# Designing a Minibinder for Chorismate Mutase

A tryptophan on a loop is the landmark of this site on chorismate mutase from Rhodoblastus. Beside it lie two consecutive prolines, which lead into a helix bearing charged side chains. The starting binder has 71 residues and presents two helices to this surface.

Target sequence: MSADETLAPNPEMAALRQKIDALDVELVDLLAERQRCIESAAEIKTRIGWPARIPPRVAEVLDRVGVRAREKKLDEELARSIWTTLVEWSIGYEERLMRSKDRA

Starting binder sequence: SPSNLSPEEIEENRRMLRLAYRYMRSVERRREAARAAGGEAGEREARRLLDEFDELKAFAEHIERLLREQQ

Co-folded model of the target and the binder:
Amino acid sequence: MSADETLAPNPEMAALRQKIDALDVELVDLLAERQRCIESAAEIKTRIGWPARIPPRVAEVLDRVGVRAREKKLDEELARSIWTTLVEWSIGYEERLMRSKDRA
Amino acid sequence: SPSNLSPEEIEENRRMLRLAYRYMRSVERRREAARAAGGEAGEREARRLLDEFDELKAFAEHIERLLREQQ
């Protein structure tokens, strides 16, 4: 995808950009849903005495994402990079949420 | 323990414990392979895997303690 701004005299490019933009909307919606699940997970972990970081689950998530990426012909390195970022951010977010509840 | 776990939660703890041990074995095999490969990249990967092993072990010990407290 070119970074150059090209005025819409090319309808194929315009249609492709609209499709990419629509996909990005769906991705953000899914990430927001994922964030809600992380918030719920923090509450559960507090109750059952688990830490925010669950090493075997982190490994399992990355393995599953790698398998799914291969099935869908998404570059595995890209997929693992994205999910590493998501997982690490989520762990930090959970730790922050769980510390707030401890202070209460 | 301040809260009792449901039977479903206890089983999830046991599943996580099994998963931790499975990944500990996998990580150890990968660490030996990284050391055998050698070089700066091999050494760096071996150290990363040792840290991962230690994290898995600490988590497993935490879950084992939690389960003992449930009787």

All structures and outcomes here come from prediction, not measurement, and real binding may differ. Edits always refer to the binder, and each is made on the working design, the best one so far.

## Design 1: E9F+M16V+A20I+Y23Q

For variant E9F+M16V+A20I+Y23Q, predicted affinity is far lower than for the starting design. In the original, binder E9 forms a salt bridge with target R47, M16 lies against target W50, and A20 meets target P56. Binder Y23 stretches across target P56, A59, E60 and D63, hydrogen bonding to the last. The variant cannot be placed reliably, so no single edit can be blamed.

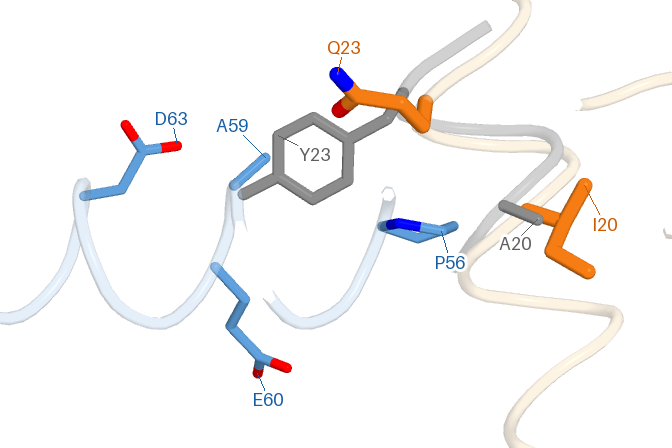
Y23Q and A20I near target P56, A59, E60 and D63, with old side chains gray, new ones orange and target residues blue. Throughout, dashed lines are the polar contacts of just the one model drawn; the description keeps to bonds found in a majority of the models.

## Design 2: A20S

The A20S variant is predicted to bind better than the working design. Serine, like alanine, rests against target P56 in the first helix's contact face. It stays small while adding a hydroxyl, but no new hydrogen bond appears to explain the gain. A20S is carried forward.

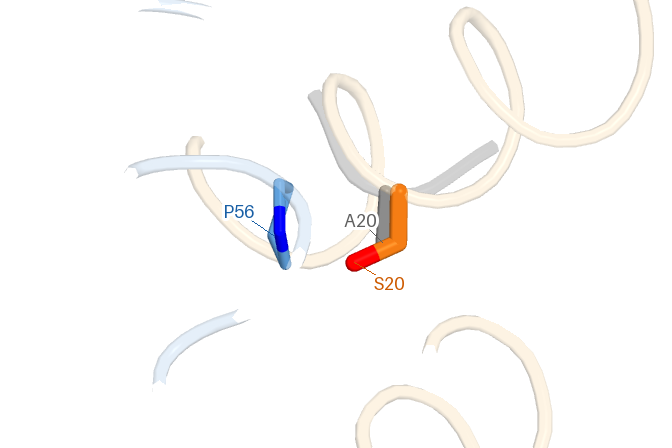
A20S beside target P56.

## Design 3: N13L

N13L is worth a look, because it is predicted to impair binding. Asparagine both touches and hydrogen bonds to target W50, whereas leucine can only touch it. Binder M16 and I63 also lose that ring, and H62 loses its bond to the backbone of target G49. The cost may come from this wider rearrangement.

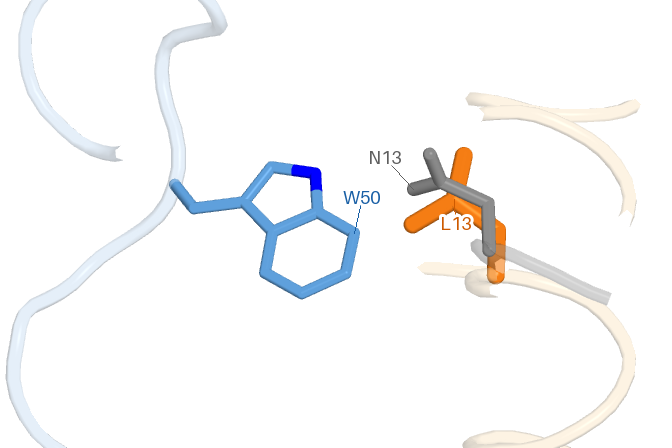
N13L beside target W50.

## Design 4: L5P+E12D+L19R+F59K

The predicted effect of L5P+E12D+L19R+F59K on binding is strongly unfavorable. Beforehand, binder L5 meets target I48, E12 meets target W50, and L19 meets target P56 and E60. Binder F59 covers target P51, I54, P55 and P56. No trustworthy pose emerges afterward. Putting charges on nonpolar surface is a plausible cause, though the edits cannot be separated.

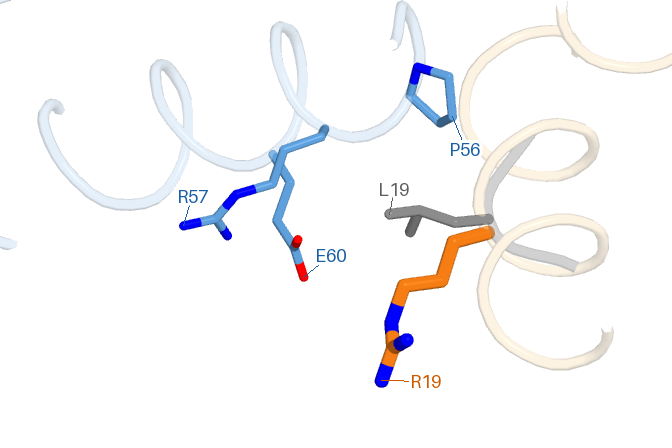
L19R near target P56, R57 and E60, with the variant laid onto the earlier design's pose.

## Design 5: S26R

For variant S26R, predicted affinity is higher than for the working design. Serine, about a helical turn beyond binder Y23, makes no lasting target contact. Arginine is long and positively charged, and it reaches target D63 to form a salt bridge, the likely source of the gain. S26R joins A20S in the working design.

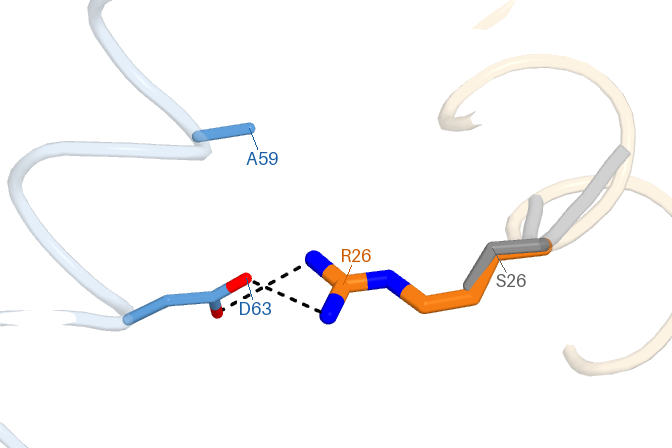
S26R near target A59 and D63.

## Design 6: E32D

The E32D variant is predicted to bind about as well as the working design. This first-helix position lies away from the target, and shortening the acid preserves its charge. Binder P2 picks up contacts with target I48 and G49 without evident benefit. The edit is not kept.

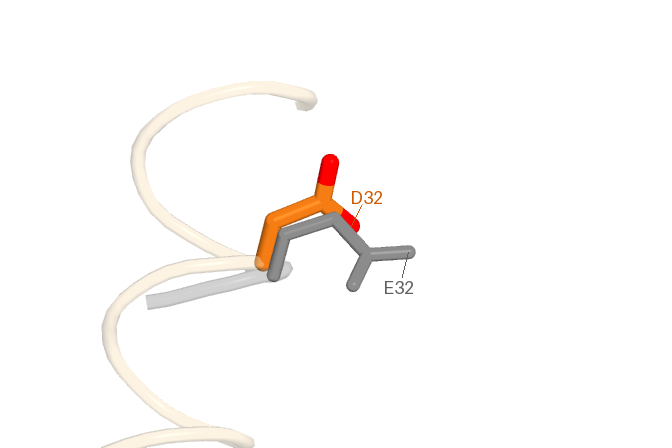
E32D, with no target residue close enough to be drawn.

## Design 7: E9I+E12F+R26L+E52T

E9I+E12F+R26L+E52T merits attention, because it is predicted to impair binding severely. In the working design, binder E9 touches target I48, E12 touches target W50, R26 pairs with target D63, and E52 has no stable partner. The variant's placement is uncertain. Leucine cannot keep the salt bridge, but that is only one candidate explanation among the four lost charges.

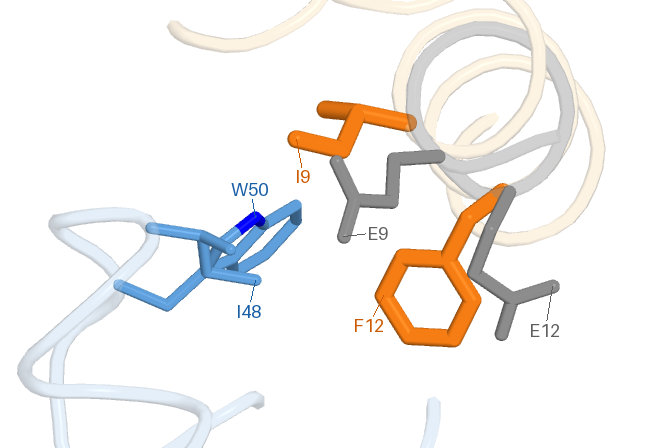
E9I and E12F near target I48 and W50.

## Design 8: E55D

The predicted effect of E55D on binding is neutral. Both acids lie against target P55 from the binder's second helix, so the extra length of glutamate seems unnecessary. Binder P2 again gains target I48 and G49. The working design stays as it is.

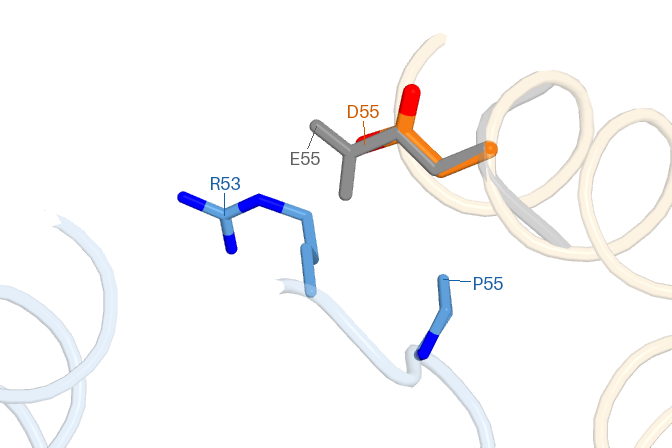
E55D near target R53 and P55.

## Design 9: R26D

For variant R26D, predicted affinity is lower than for the working design. The salt bridge with target D63 disappears, and the short, negative aspartate finds no replacement partner. Together with S26R, this suggests that the position rewards a positive charge with enough reach.

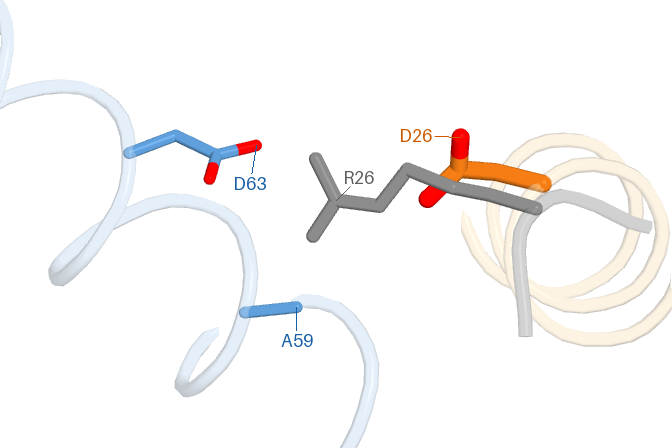
R26D near target A59 and D63.

## Design 10: S20H

The S20H variant is predicted to bind far worse than the working design. Histidine still touches target P56, but binder L19 loses that proline, Y23 loses target E60, and E9 loses target I48. Binder R15 also approaches the like charges of target R57 and R64. The ring probably crowds a space that accommodates alanine or serine.

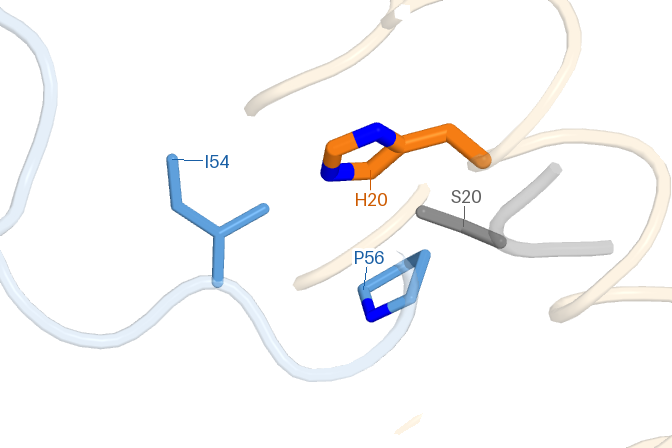
S20H near target I54 and P56.

## Design 11: L56K

L56K is worth a look, because it is predicted to weaken binding sharply. Lysine keeps leucine's contacts with target P55 and P56, but brings a charge to their nonpolar rings, where shielding it from water is probably costly. Binder Y23 also loses target P56, and a salt bridge between binder R15 and target E60 breaks.

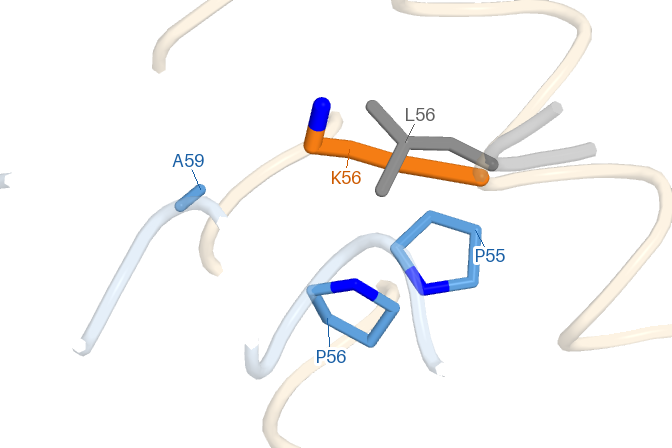
L56K near target P55, P56 and A59.

## Design 12: S1T

The predicted effect of S1T on binding is neutral. Neither small hydroxyl side chain holds a contact with the target from the tip of the binder's opening loop. Serine stays.

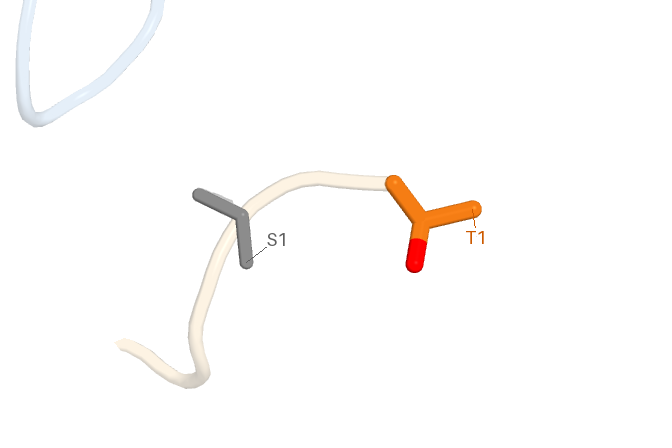
S1T, with the old binder laid onto the new pose and no target residue close enough to be drawn.

## Design 13: Y23M

For variant Y23M, predicted affinity is far lower than for the working design. Methionine retains target P56 but gives up A59, E60 and the hydrogen bond to D63. Binder R15 and L19 both lose target E60 as well. A flexible nonpolar chain apparently cannot replace tyrosine's broad ring and hydroxyl.

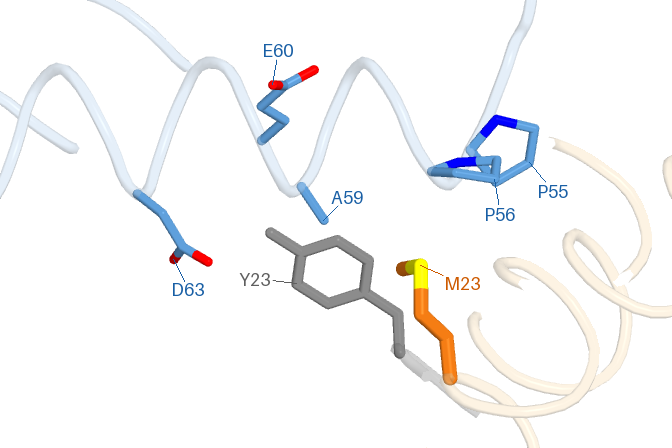
Y23M near target P55, P56, A59, E60 and D63.

## Design 14: E52M

The E52M variant is predicted to bind worse than the working design. Neither side chain holds a target contact from this second-helix position, yet the salt bridge between binder R15 and target E60 is lost. The effect may be indirect, and the local contacts do not explain it.

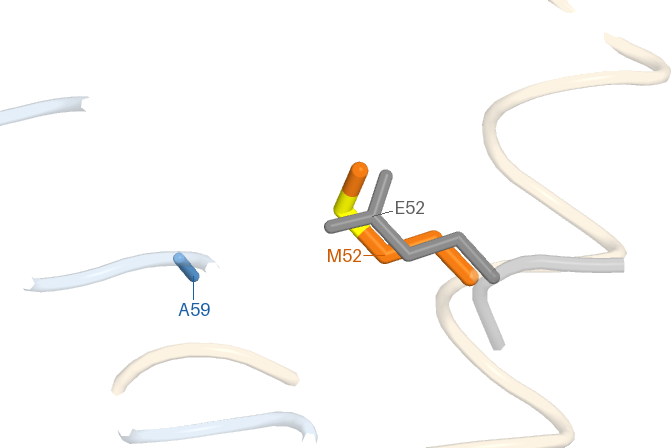
E52M near target A59.

## Design 15: Y23E

Y23E merits attention, because it is predicted to impair binding greatly. Of tyrosine's contacts, glutamate keeps only target A59, and it sets a negative charge near target D63. Binder S20 loses target P56, while R15 and L19 lose target E60. Since uncharged methionine also fares badly, repulsion probably just adds to the cost of removing tyrosine.

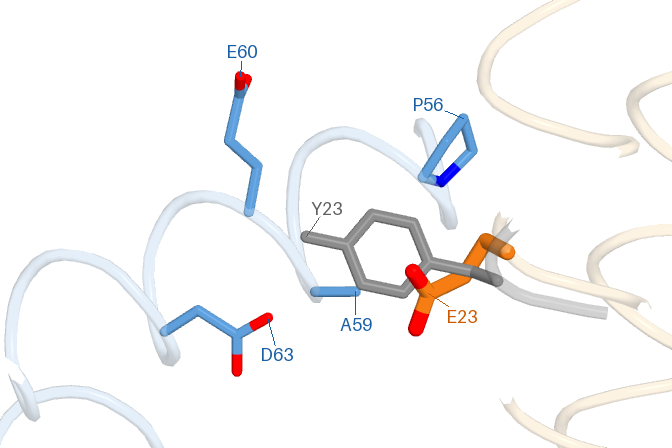
Y23E near target P56, A59, E60 and D63.

## Design 16: E55D+H62F+I63A+L66M

The predicted effect of E55D+H62F+I63A+L66M on binding is favorable. Binder position 62 trades a hydrogen bond to the backbone of target G49 for phenylalanine's packing against target W50 and P51. Binder A63 no longer reaches the tryptophan, but M66 settles against it where leucine only grazed the loop. Binder D55 stays on target P55.

Elsewhere, binder N13 loses its hydrogen bond to target W50, and M16 shifts from that ring to target I54. Better nonpolar coverage of the loop may outweigh these losses, although no edit can take the credit alone. All four are carried forward.

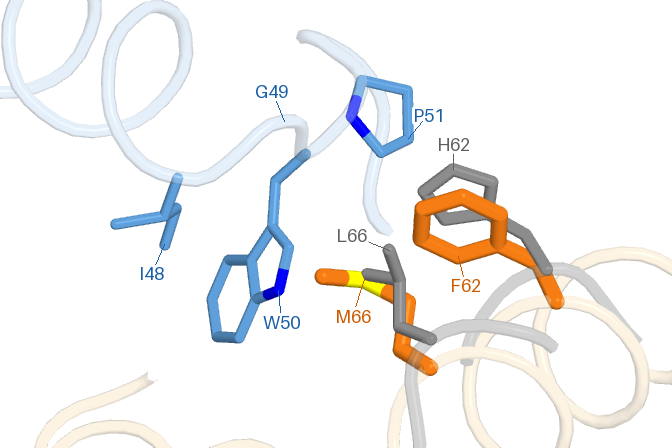
H62F and L66M near target I48, G49, W50 and P51.

## Design 17: E28R

For variant E28R, predicted affinity is similar to that of the working design. Neither residue engages the target from this first-helix position, which may be why reversing the charge matters so little. The edit is not kept.

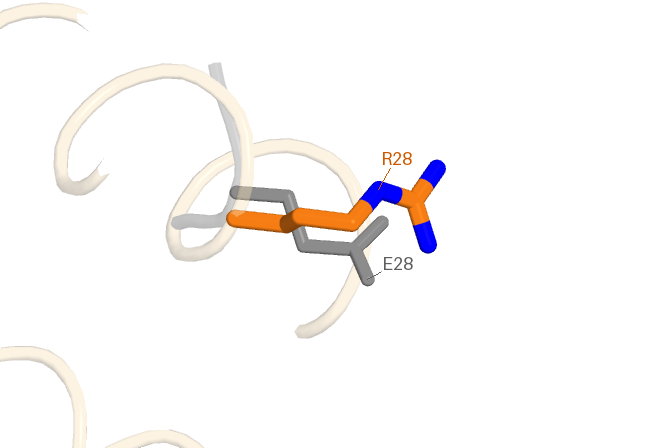
E28R, with no target residue close enough to be drawn.

## Design 18: R22Y

The R22Y variant is predicted to bind about as well as the working design. Although next to binder Y23 in sequence, neither side chain makes a lasting target contact. The new ring has nothing on the target to cover, and arginine stays.

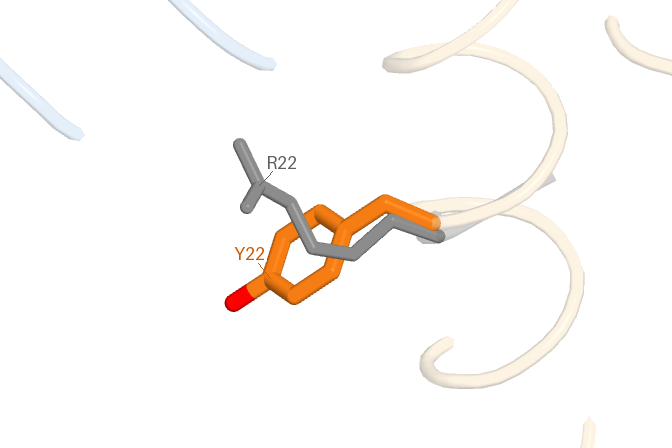
R22Y, with no target residue close enough to be drawn.

## Design 19: E8A+E11A+L50R+M66L

E8A+E11A+L50R+M66L is worth a look, because it is predicted to leave binding about the same. Binder positions 8, 11 and 50 lack stable target contacts before and after. Leucine at binder position 66 only brushes target W50, suggesting that methionine's closer packing is dispensable, unless the other edits compensate. None is kept.

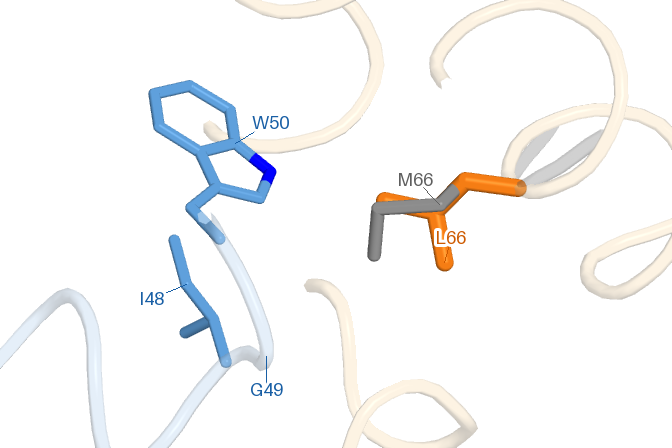
M66L near target I48, G49 and W50.

## What the target wants

The best design overall is design 16, carrying A20S+S26R+E55D+H62F+I63A+L66M. It has a confidently modelled interface and is predicted to bind far better than the start.

Final binder sequence: SPSNLSPEEIEENRRMLRLSYRYMRRVERRREAARAAGGEAGEREARRLLDEFDDLKAFAEFAERMLREQQ

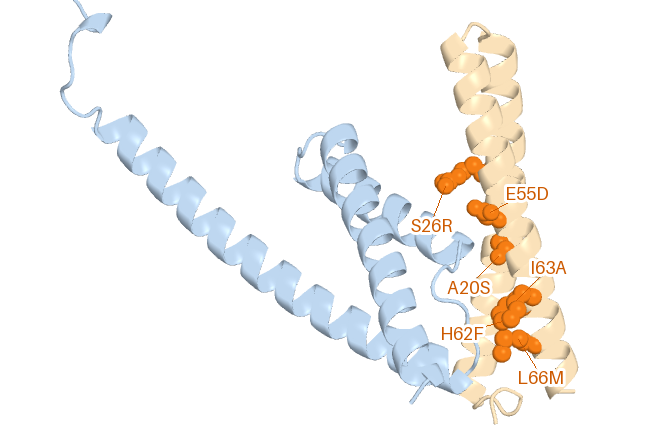
The final complex, with the target pale blue, the binder pale orange and side chains that differ from the start as orange spheres.

Along the target helix, the predictions favor tyrosine at binder position 23, spanning target P56 to D63, and arginine at binder position 26, pairing with D63. Around target P55 and P56, they favor a small residue at binder position 20, with serine ahead of alanine, and nonpolar leucine at binder position 56. Binder F59 also covers this patch, though it is never edited alone.

At target W50, the predictions favor asparagine over leucine at binder position 13. They also favor the combination that brings binder F62 against the ring, without isolating its contribution.

The changes to avoid are bulk at binder position 20, loss of the tyrosine at 23, a positive charge at 56, acids facing target D63, and methionine in place of binder E52. Most other edits away from the interface offer no predicted gain or loss.